The target is the SUKH-4 immunity protein from Thermoactinomyces.

Target sequence: MAELTKELKAFWKDQLVPFHHEQLPQSGLSDSTLTFLSSVGLPLDSEKVKGSPFYLHFYDQPKMKRDHEGEDYLMIAENEGNEIGIHCQTDCLYYLDSFFAKGKRWMNADLSTFLMFLKIYLRHQPQLIDSMETGDEERIRGIVGEIKRQFHQFDPKALGEEETYWAVILEQVEDGLIC

Starting minibinder: MTFEEKIKKVMRFLSFLKDVPPEEMEEFYEYGDEIRKLKSLEDVIELTEFYIETTKSPSFKKDGEIILKLLKQ

Co-folded model of the target and the binder:
Amino acid sequence: MAELTKELKAFWKDQLVPFHHEQLPQSGLSDSTLTFLSSVGLPLDSEKVKGSPFYLHFYDQPKMKRDHEGEDYLMIAENEGNEIGIHCQTDCLYYLDSFFAKGKRWMNADLSTFLMFLKIYLRHQPQLIDSMETGDEERIRGIVGEIKRQFHQFDPKALGEEETYWAVILEQVEDGLIC
Amino acid sequence: MTFEEKIKKVMRFLSFLKDVPPEEMEEFYEYGDEIRKLKSLEDVIELTEFYIETTKSPSFKKDGEIILKLLKQ
């Protein structure tokens, strides 16, 4: 936690906005999720995550939601109507794909690995943009390969199947659809 | 790729639409519901071409062409 927190704060700087206890539910959150949100925070005002490929808008008032199976989630962000939630019992993040009758896509084991993945991607993004503008497919595949290697170091389950959030993002990058 | 794999790829694309105004989203929902009911690639392509031809959504015209490319690869 301490080493990842230091790396996250170095990259995100003032873009990380910690939550006050009044902004968070009074119960239902794990100690580690509550501590992360209150001491590290989320990149609420980051222009980096609001653009391609994420289009993420983090809530300044996260709210609890219960799904059809009785599982509780803290909803922290949305993308074009699909929400990102923290599964309260496991701390895992899911992309709630209500558009297509509901698959939920596994994202990351916890918030710190999610913010680390955003960092890893964003650091490679200028080279991806350049390679797509020049049509250099081999360079795109090489950059995606390096992103995958770094993702595996921090959260190998995030690429463990083809329908995870990050697997789909990287598929679309390799297909030249997003950068 | 099999028919099922192509449909899954289209659904993954639809899960990550970008810069679509909220008033244009209903057509994407309707399209997604319709293609899930179809059993052949030919029918999905014909439906997709019909939506592109008849839509008034600038977003659907643009994203529909991407979907056609995915279906025809």
């Amino acid at each position: 936690m301490a080493e990842l927190t230091k790396e996250l704060k170095a990259f995100w700087k003032d873009q990380l906005v910690p939550f006050h206890h009044e902004q968070l539910p009074q119960s239902g959150l794990s100690d580690s999720t509550l501590t992360f949100l209150s001491s590290v925070g989320l990149p609420l005002d980051s222009e980096k995550v609001k653009g391609s490929p994420f289009y993420l808008h983090f809530y300044d008032q996260p709210k609890m939601k219960r799904d059809h199976e009785g599982e509780d989630y803290l909803m922290i962000a949305e993308n074009e109507g699909n929400e990102i939630g923290i599964h309260c019992q496991t701390d895992c993040l899911y992309y709630l794909d209500s558009f297509f009758a509901k698959g939920k896509r596994w994202m990351n084991a916890d918030l710190s690995t999610f913010l680390m993945f955003l960092k890893i991607y964003l650091r490679h993004q200028p080279q991806l943009i350049d390679s797509m503008e020049t049509g250099d497919e081999e360079r795109i595949r090489g950059i995606v390969g390096e992103i995958k290697r770094q993702f595996h170091q921090f959260d190998p389950k995030a690429l463990g199947e083809e329908e995870t959030y990050w697997a789909v993002i990287l598929e679309q990058v390799e297909d030249g659809l997003i950068c | 790729m099999t028919f099922e794999e192509k449909i899954k790829k289209v659904m993954r694309f639809l899960s990550f639409l970008k810069d679509v105004p909220p008033e244009e989203m209903e057509e994407f929902y309707e399209y997604g519901d319709e293609i899930r009911k179809l059993k052949s690639l030919e029918d999905v392509i014909e439906l997709t071409e019909f939506y592109i031809e008849t839509t008034k959504s600038p977003s659907f015209k643009k994203d529909g062409e991407i979907i056609l490319k995915l279906l025809k690869q």

Every structure and every shift in binding described here comes from computation, not experiment.

## Round 1: positions 11 and 70

The binder's methionine 11 changes to phenylalanine and leucine 70 to methionine, and predicted affinity increases. Met11, in the first helix, only grazes the target's Arg105, whereas Phe11 packs against the target's Phe99. Position 70, in the fourth helix, just brushes the target's Leu177 with either side chain. The new aromatic pairing is the likelier source of the gain, although neither change is tested alone. Both are kept, and this design becomes the incumbent, the best so far.

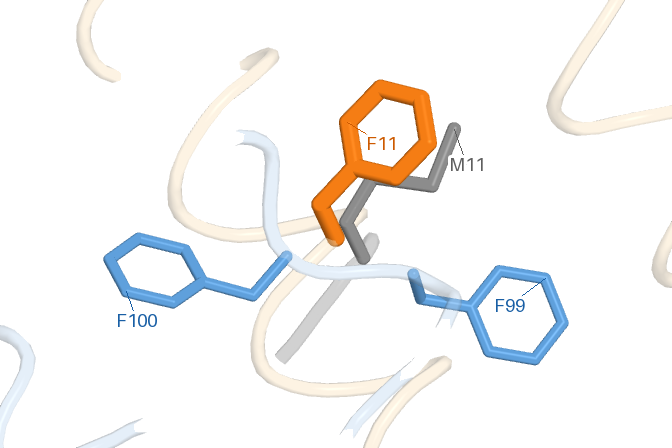
Methionine 11 to phenylalanine beside the target's Phe99 and Phe100, with the old side chain gray, the new one orange and target residues blue. Only one of the repeated predictions is pictured each time, with dashes for its possible hydrogen bonds; the description keeps to bonds found in a majority of the models.

## Round 2: positions 18 and 29

Changing lysine 18 to arginine and tyrosine 29 to leucine leaves predicted affinity about level. Lys18, in the loop after the first helix, packs on the target's Tyr55 and hydrogen-bonds to Asn79 and the backbone of Pro53. Arg18 keeps Tyr55 but exchanges those bonds for one to Gln172, and adds packing on Ile178. In the second helix, Leu29 rests on the target's Phe99 as Tyr29 does, and the binder's Leu17 joins it there. Gains and losses may simply cancel. The incumbent stays.

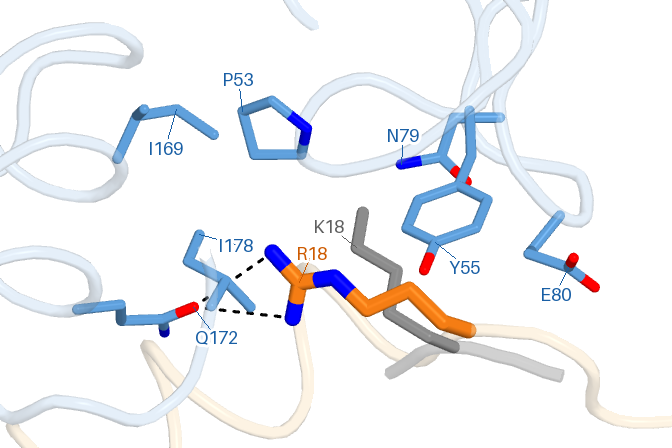
Lysine 18 to arginine among the target's Pro53, Tyr55, Asn79, Gln172 and Ile178.

## Round 3: positions 14 and 19

With leucine 14 changed to histidine and aspartate 19 to lysine, the binder is far less likely to bind, by the model. No reliable pose emerges, so only the old contacts can guide us. Leu14 packs on the target's Phe99, a job the more polar histidine may do poorly. Asp19 makes a backbone hydrogen bond to the target's Glu80 while sitting near its like charge. Lysine looks attractive there, but any benefit is hidden in the paired result. Neither change is kept.

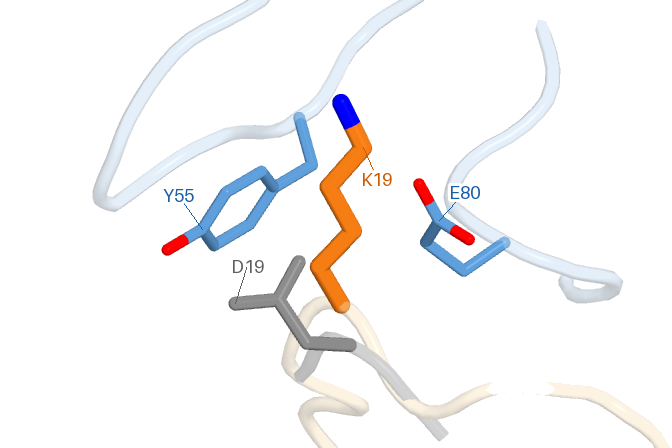
Aspartate 19 to lysine near the target's Tyr55 and Glu80.

## Round 4: positions 13 and 15

Phenylalanine 13 to leucine, together with serine 15 to lysine, has a strongly negative predicted effect. The model cannot place this variant with confidence. In the incumbent, Phe13 lightly touches the target's Gln172 and Leu177. Ser15 is far more engaged, hydrogen-bonding to the target's Asp97 and Arg105 and, through backbone, to Asn82 and Tyr95. A long, positive lysine probably cannot fit where that small hydroxyl sits, though Leu13 may share the blame. The incumbent stands.

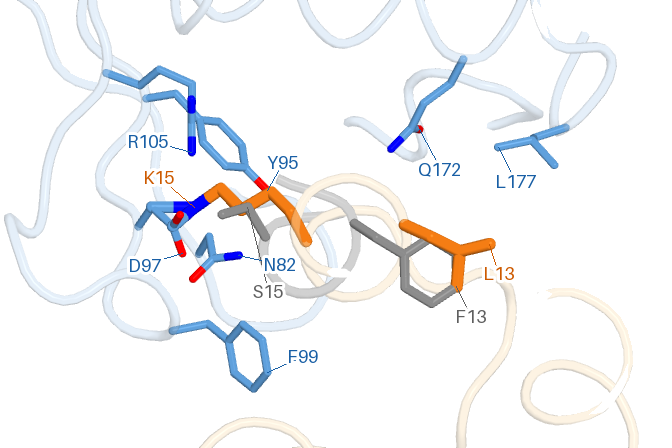
Serine 15 to lysine and phenylalanine 13 to leucine, with the target's Asn82, Tyr95, Asp97, Arg105, Gln172 and Leu177.

## Round 5: position 14

The binder's leucine 14 changes to alanine, and predicted affinity decreases sharply. No trustworthy complex is modelled. Alanine is nonpolar and favors helices, but it is probably too short to replace leucine's packing on the target's Phe99. Since this change comes alone, it shows how much the prediction depends on Leu14, and suggests that histidine here could have been enough to spoil round 3. Leu14 stays.

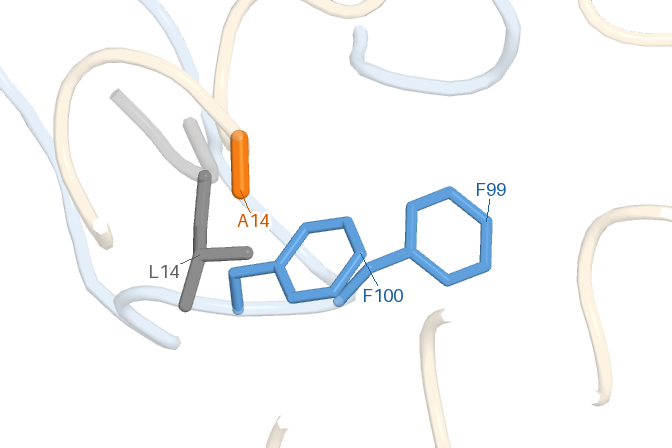
Leucine 14 to alanine next to the target's Phe99 and Phe100.

## Round 6: position 9

For lysine 9 to phenylalanine, the predicted effect is large and negative. Lys9, in the first helix, forms a salt bridge with the target's Asp175. Phe9 loses it and packs on Glu171 and Leu177 instead, while the binder's Phe16 picks up contact with the target's Arg105. The added packing does not appear to pay for removing a positive charge from beside an acidic patch. The change is dropped.

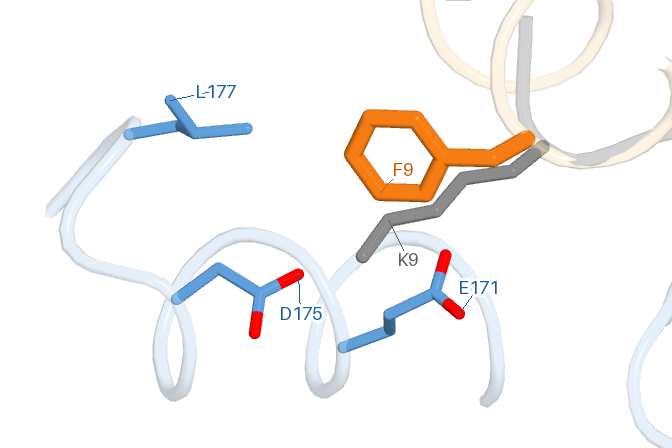
Lysine 9 to phenylalanine by the target's Glu171, Asp175 and Leu177.

## Round 7: position 18

When lysine 18 changes to glutamine, predicted affinity increases greatly. Gln18 retains the hydrogen bond to the backbone of the target's Pro53 and the packing on Tyr55. It gives up the bond to Asn79, gains one to Ser52, and now also packs on Pro53 and Ile178. Elsewhere, the binder's Arg36 bonds to the backbone of the target's Ser98.

A neutral amide can both donate and accept hydrogen bonds, and costs less to shield from water than a charge. That may be why it suits this partly nonpolar site better than lysine, or the arginine of round 2. This design is the new incumbent.

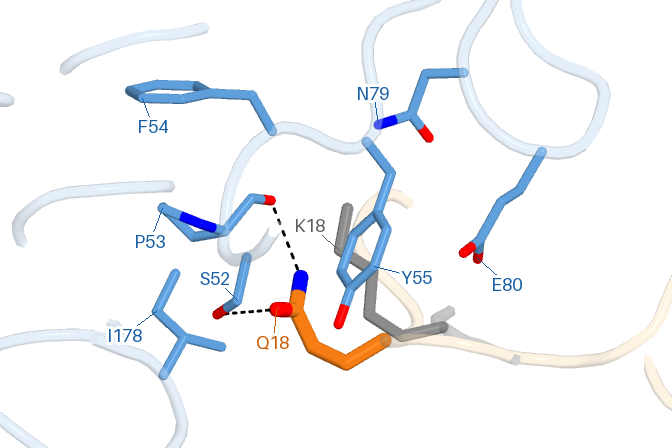
Lysine 18 to glutamine among the target's Ser52, Pro53, Tyr55, Asn79 and Ile178.

## Round 8: positions 16 and 28

Phenylalanine 16 to leucine and phenylalanine 28 to arginine together have a positive predicted effect. Phe16, at the start of the loop, packs on the target's Tyr95, Tyr165, Val168 and Ile169, and Leu16 keeps all but Tyr95. In the second helix, Arg28 packs on the target's Phe99, which Phe28 hardly reaches.

The binder's Leu17 gains a backbone hydrogen bond to the target's Asn79 and packing on Glu80, and its Ile66 meets the target's Leu177. Gln18 loses its bond to Ser52, and Arg36 loses one to the Phe99 backbone. A smaller residue at 16 may let the loop settle better, but this round cannot divide the credit. Both changes enter the incumbent.

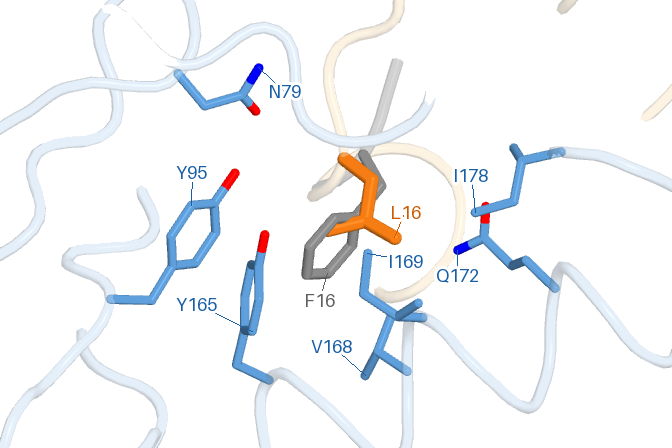
Phenylalanine 16 to leucine against the target's Tyr95, Tyr165, Val168 and Ile169.

## Round 9: position 20

Valine 20 to isoleucine makes no real difference to predicted affinity. Either residue makes a backbone hydrogen bond from the binder's loop to the target's Glu80, so the slightly larger side chain apparently has little to add. The binder's Arg36 regains its bond to the target's Phe99 backbone, with no evident benefit. The incumbent keeps Val20.

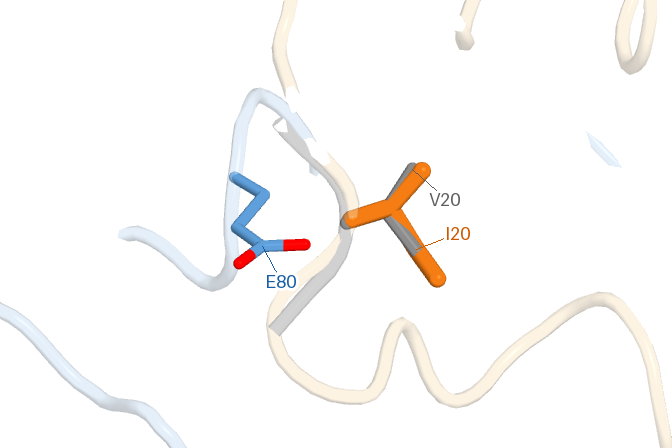
Valine 20 to isoleucine beside the target's Glu80.

## Round 10: position 29

After tyrosine 29 changes to valine, the binder is about as likely to bind as before, by the model. Tyr29 packs on the target's Phe99, while the shorter valine only skims it, and the Arg36 bond to that residue's backbone reappears. Read alongside round 2, this suggests that position 29 is tolerant, unlike Leu14, which touches the same target ring. The incumbent is unchanged.

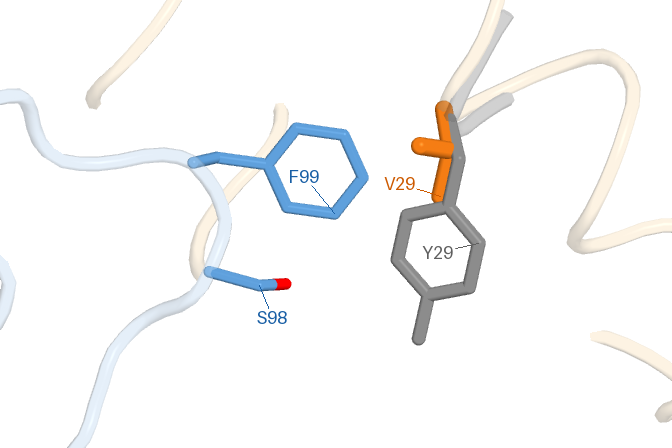
Tyrosine 29 to valine near the target's Ser98 and Phe99.

## Round 11: position 12

Arginine 12 changes to histidine, and predicted affinity decreases steeply. From the first helix, Arg12 forms salt bridges with the target's Glu163 and Glu171, packs on Glu163 and Val168, and makes a backbone hydrogen bond to Gln172. His12 keeps only the Val168 contact. The binder also loses the backbone bonds from Asp19 and Val20 to Glu80 and the packing of Ile66 on Leu177, though the Arg36 bond returns. Shorter and mostly uncharged, histidine probably cannot span the glutamates. Arg12 stays.

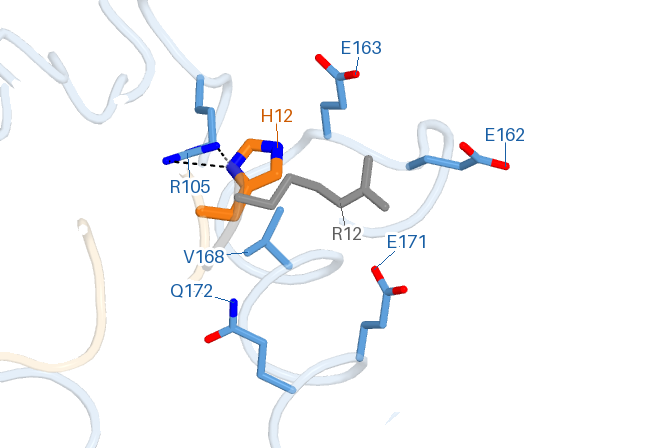
Arginine 12 to histidine facing the target's Glu163, Val168, Glu171 and Gln172.

## Round 12: positions 16 and 20

Leucine 16 to tryptophan, paired with valine 20 to lysine, makes the design much less likely to bind, by the model. Its pose is too uncertain to read contacts from. Tryptophan may be too bulky for the space Leu16 fills against the target's Tyr165, Val168 and Ile169. Lys20 could also disturb the loop's backbone bond to the target's Glu80, so the cause remains open. Both changes are discarded.

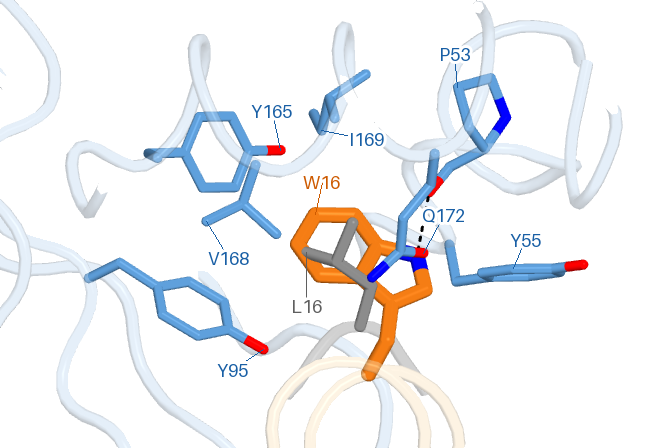
Leucine 16 to tryptophan among the target's Tyr95, Tyr165, Val168 and Ile169.

## Round 13: position 16

Returning leucine 16 to phenylalanine decreases predicted affinity by a wide margin. The ring recovers its contact with the target's Tyr95, but the binder's Leu17 loses its backbone bond to Asn79, and Ile66 comes off Leu177. Both contacts first appeared in round 8. Because Arg28 remains in place, this round isolates the advantage of leucine, which plausibly lets other parts of the binder seat more closely. The incumbent retains Leu16.

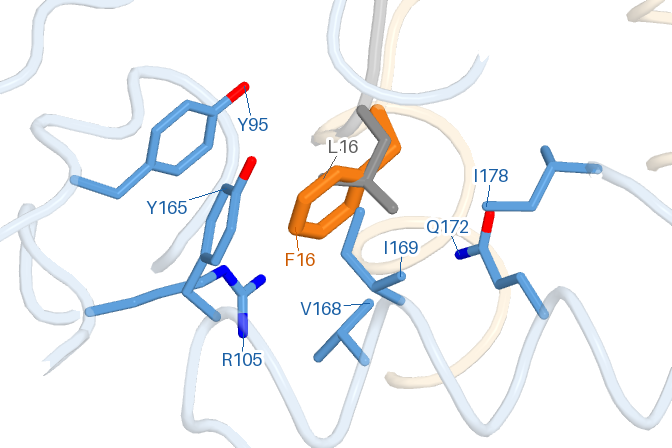
Leucine 16 to phenylalanine with the target's Tyr95, Tyr165, Val168 and Ile169.

## Round 14: positions 9 and 13

The predicted effect of lysine 9 to arginine with phenylalanine 13 to proline is strongly negative. The model finds no convincing placement. Arginine could in principle preserve the salt bridge from Lys9 to the target's Asp175. Proline is the stronger suspect: it removes the ring that packs on the target's Leu177 and, lacking a backbone NH, may distort the first helix. Neither change is carried forward.

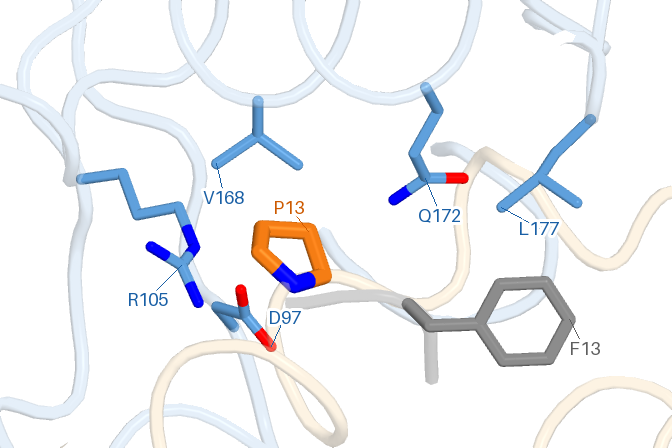
Phenylalanine 13 to proline, laid onto the incumbent's pose near the target's Gln172 and Leu177.

## Round 15: positions 12 and 13

Arginine 12 changes to alanine and phenylalanine 13 to asparagine, and predicted affinity decreases markedly. Ala12 keeps the packing on the target's Val168 and the backbone bond to Gln172, but cannot form salt bridges with Glu163 and Glu171. Asn13 leaves Leu177 and only brushes Gln172. The binder's Lys9 now pairs with Glu171, evidently without making up the difference. The loss agrees with round 11 on the value of Arg12, although Asn13 may contribute. The incumbent holds.

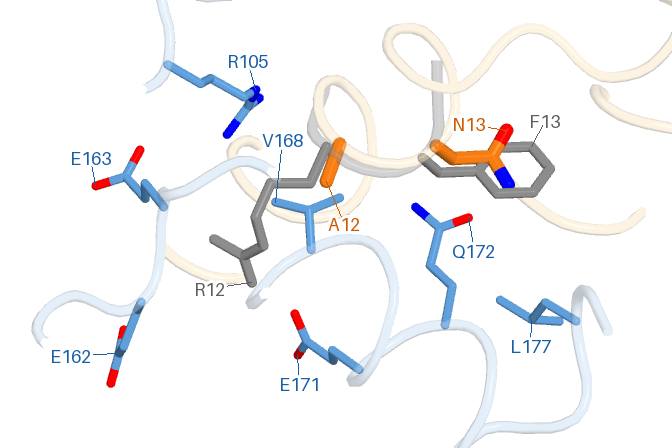
Arginine 12 to alanine and phenylalanine 13 to asparagine, with the target's Glu163, Val168, Glu171, Gln172 and Leu177.

## Round 16: positions 9 and 16

Combining lysine 9 to arginine with leucine 16 to phenylalanine leaves the binder far less likely to bind, by the model. Arg9 preserves the salt bridge to the target's Asp175, and Arg36 bonds to the Phe99 backbone. Phe16 again reaches the target's Tyr95, while the Leu17 bond to Asn79 and the Ile66 packing on Leu177 again disappear. Phe16 alone causes a large drop in round 13, so Arg9 need not be harmful, but it brings no rescue. Neither change is kept.

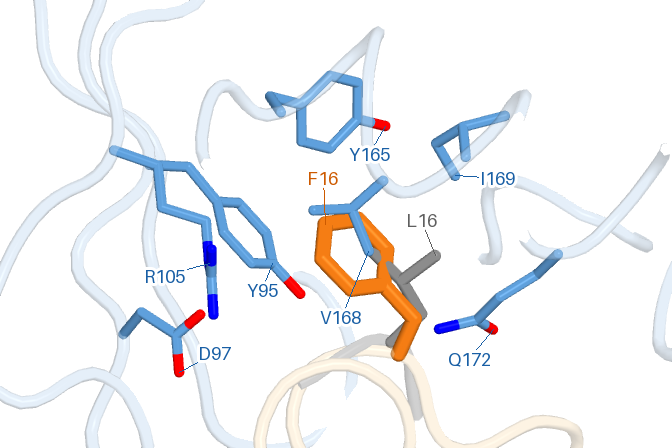
Leucine 16 to phenylalanine amid the target's Tyr95, Arg105, Tyr165, Val168 and Ile169.

## The final design

The best design is the incumbent from round 8, carrying Phe11, Leu16, Gln18, Arg28 and Met70. Its interface is modelled with confidence, and its predicted affinity is far above that of the start.

Final sequence: MTFEEKIKKVFRFLSLLQDVPPEEMEERYEYGDEIRKLKSLEDVIELTEFYIETTKSPSFKKDGEIILKMLKQ

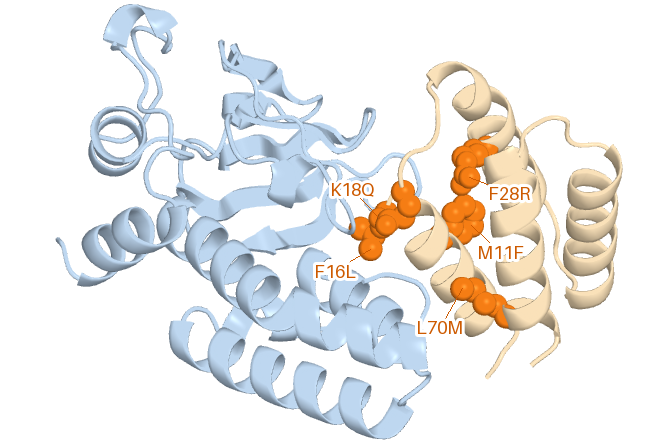
The final complex, with the target pale blue, the binder pale orange and side chains that differ from the start as orange spheres.

The predictions favor a binder whose first helix and following loop carry the interface. The target's acidic patch calls for long, positive side chains: Lys9 for Asp175, and Arg12 for Glu163 and Glu171. The target's Phe99 calls for nonpolar packing, clearly from Leu14 and probably from Phe11, while position 29 is more forgiving. Small, polar Ser15 and the ring of Phe13 seem worth keeping, although they are only ever changed alongside another residue.

In the loop, the model prefers leucine at 16 against the target's Tyr165, Val168 and Ile169, and neutral glutamine at 18 against Pro53, Tyr55 and Ile178, with the binder's backbone free to bond to Asn79 and Glu80. It argues against losing the charge at 9 or 12, shrinking Leu14, placing an aromatic ring at 16 and, less certainly, putting proline at 13 or lysine at 15. Extra packing is not favored when it costs a salt bridge or appears to unseat the loop.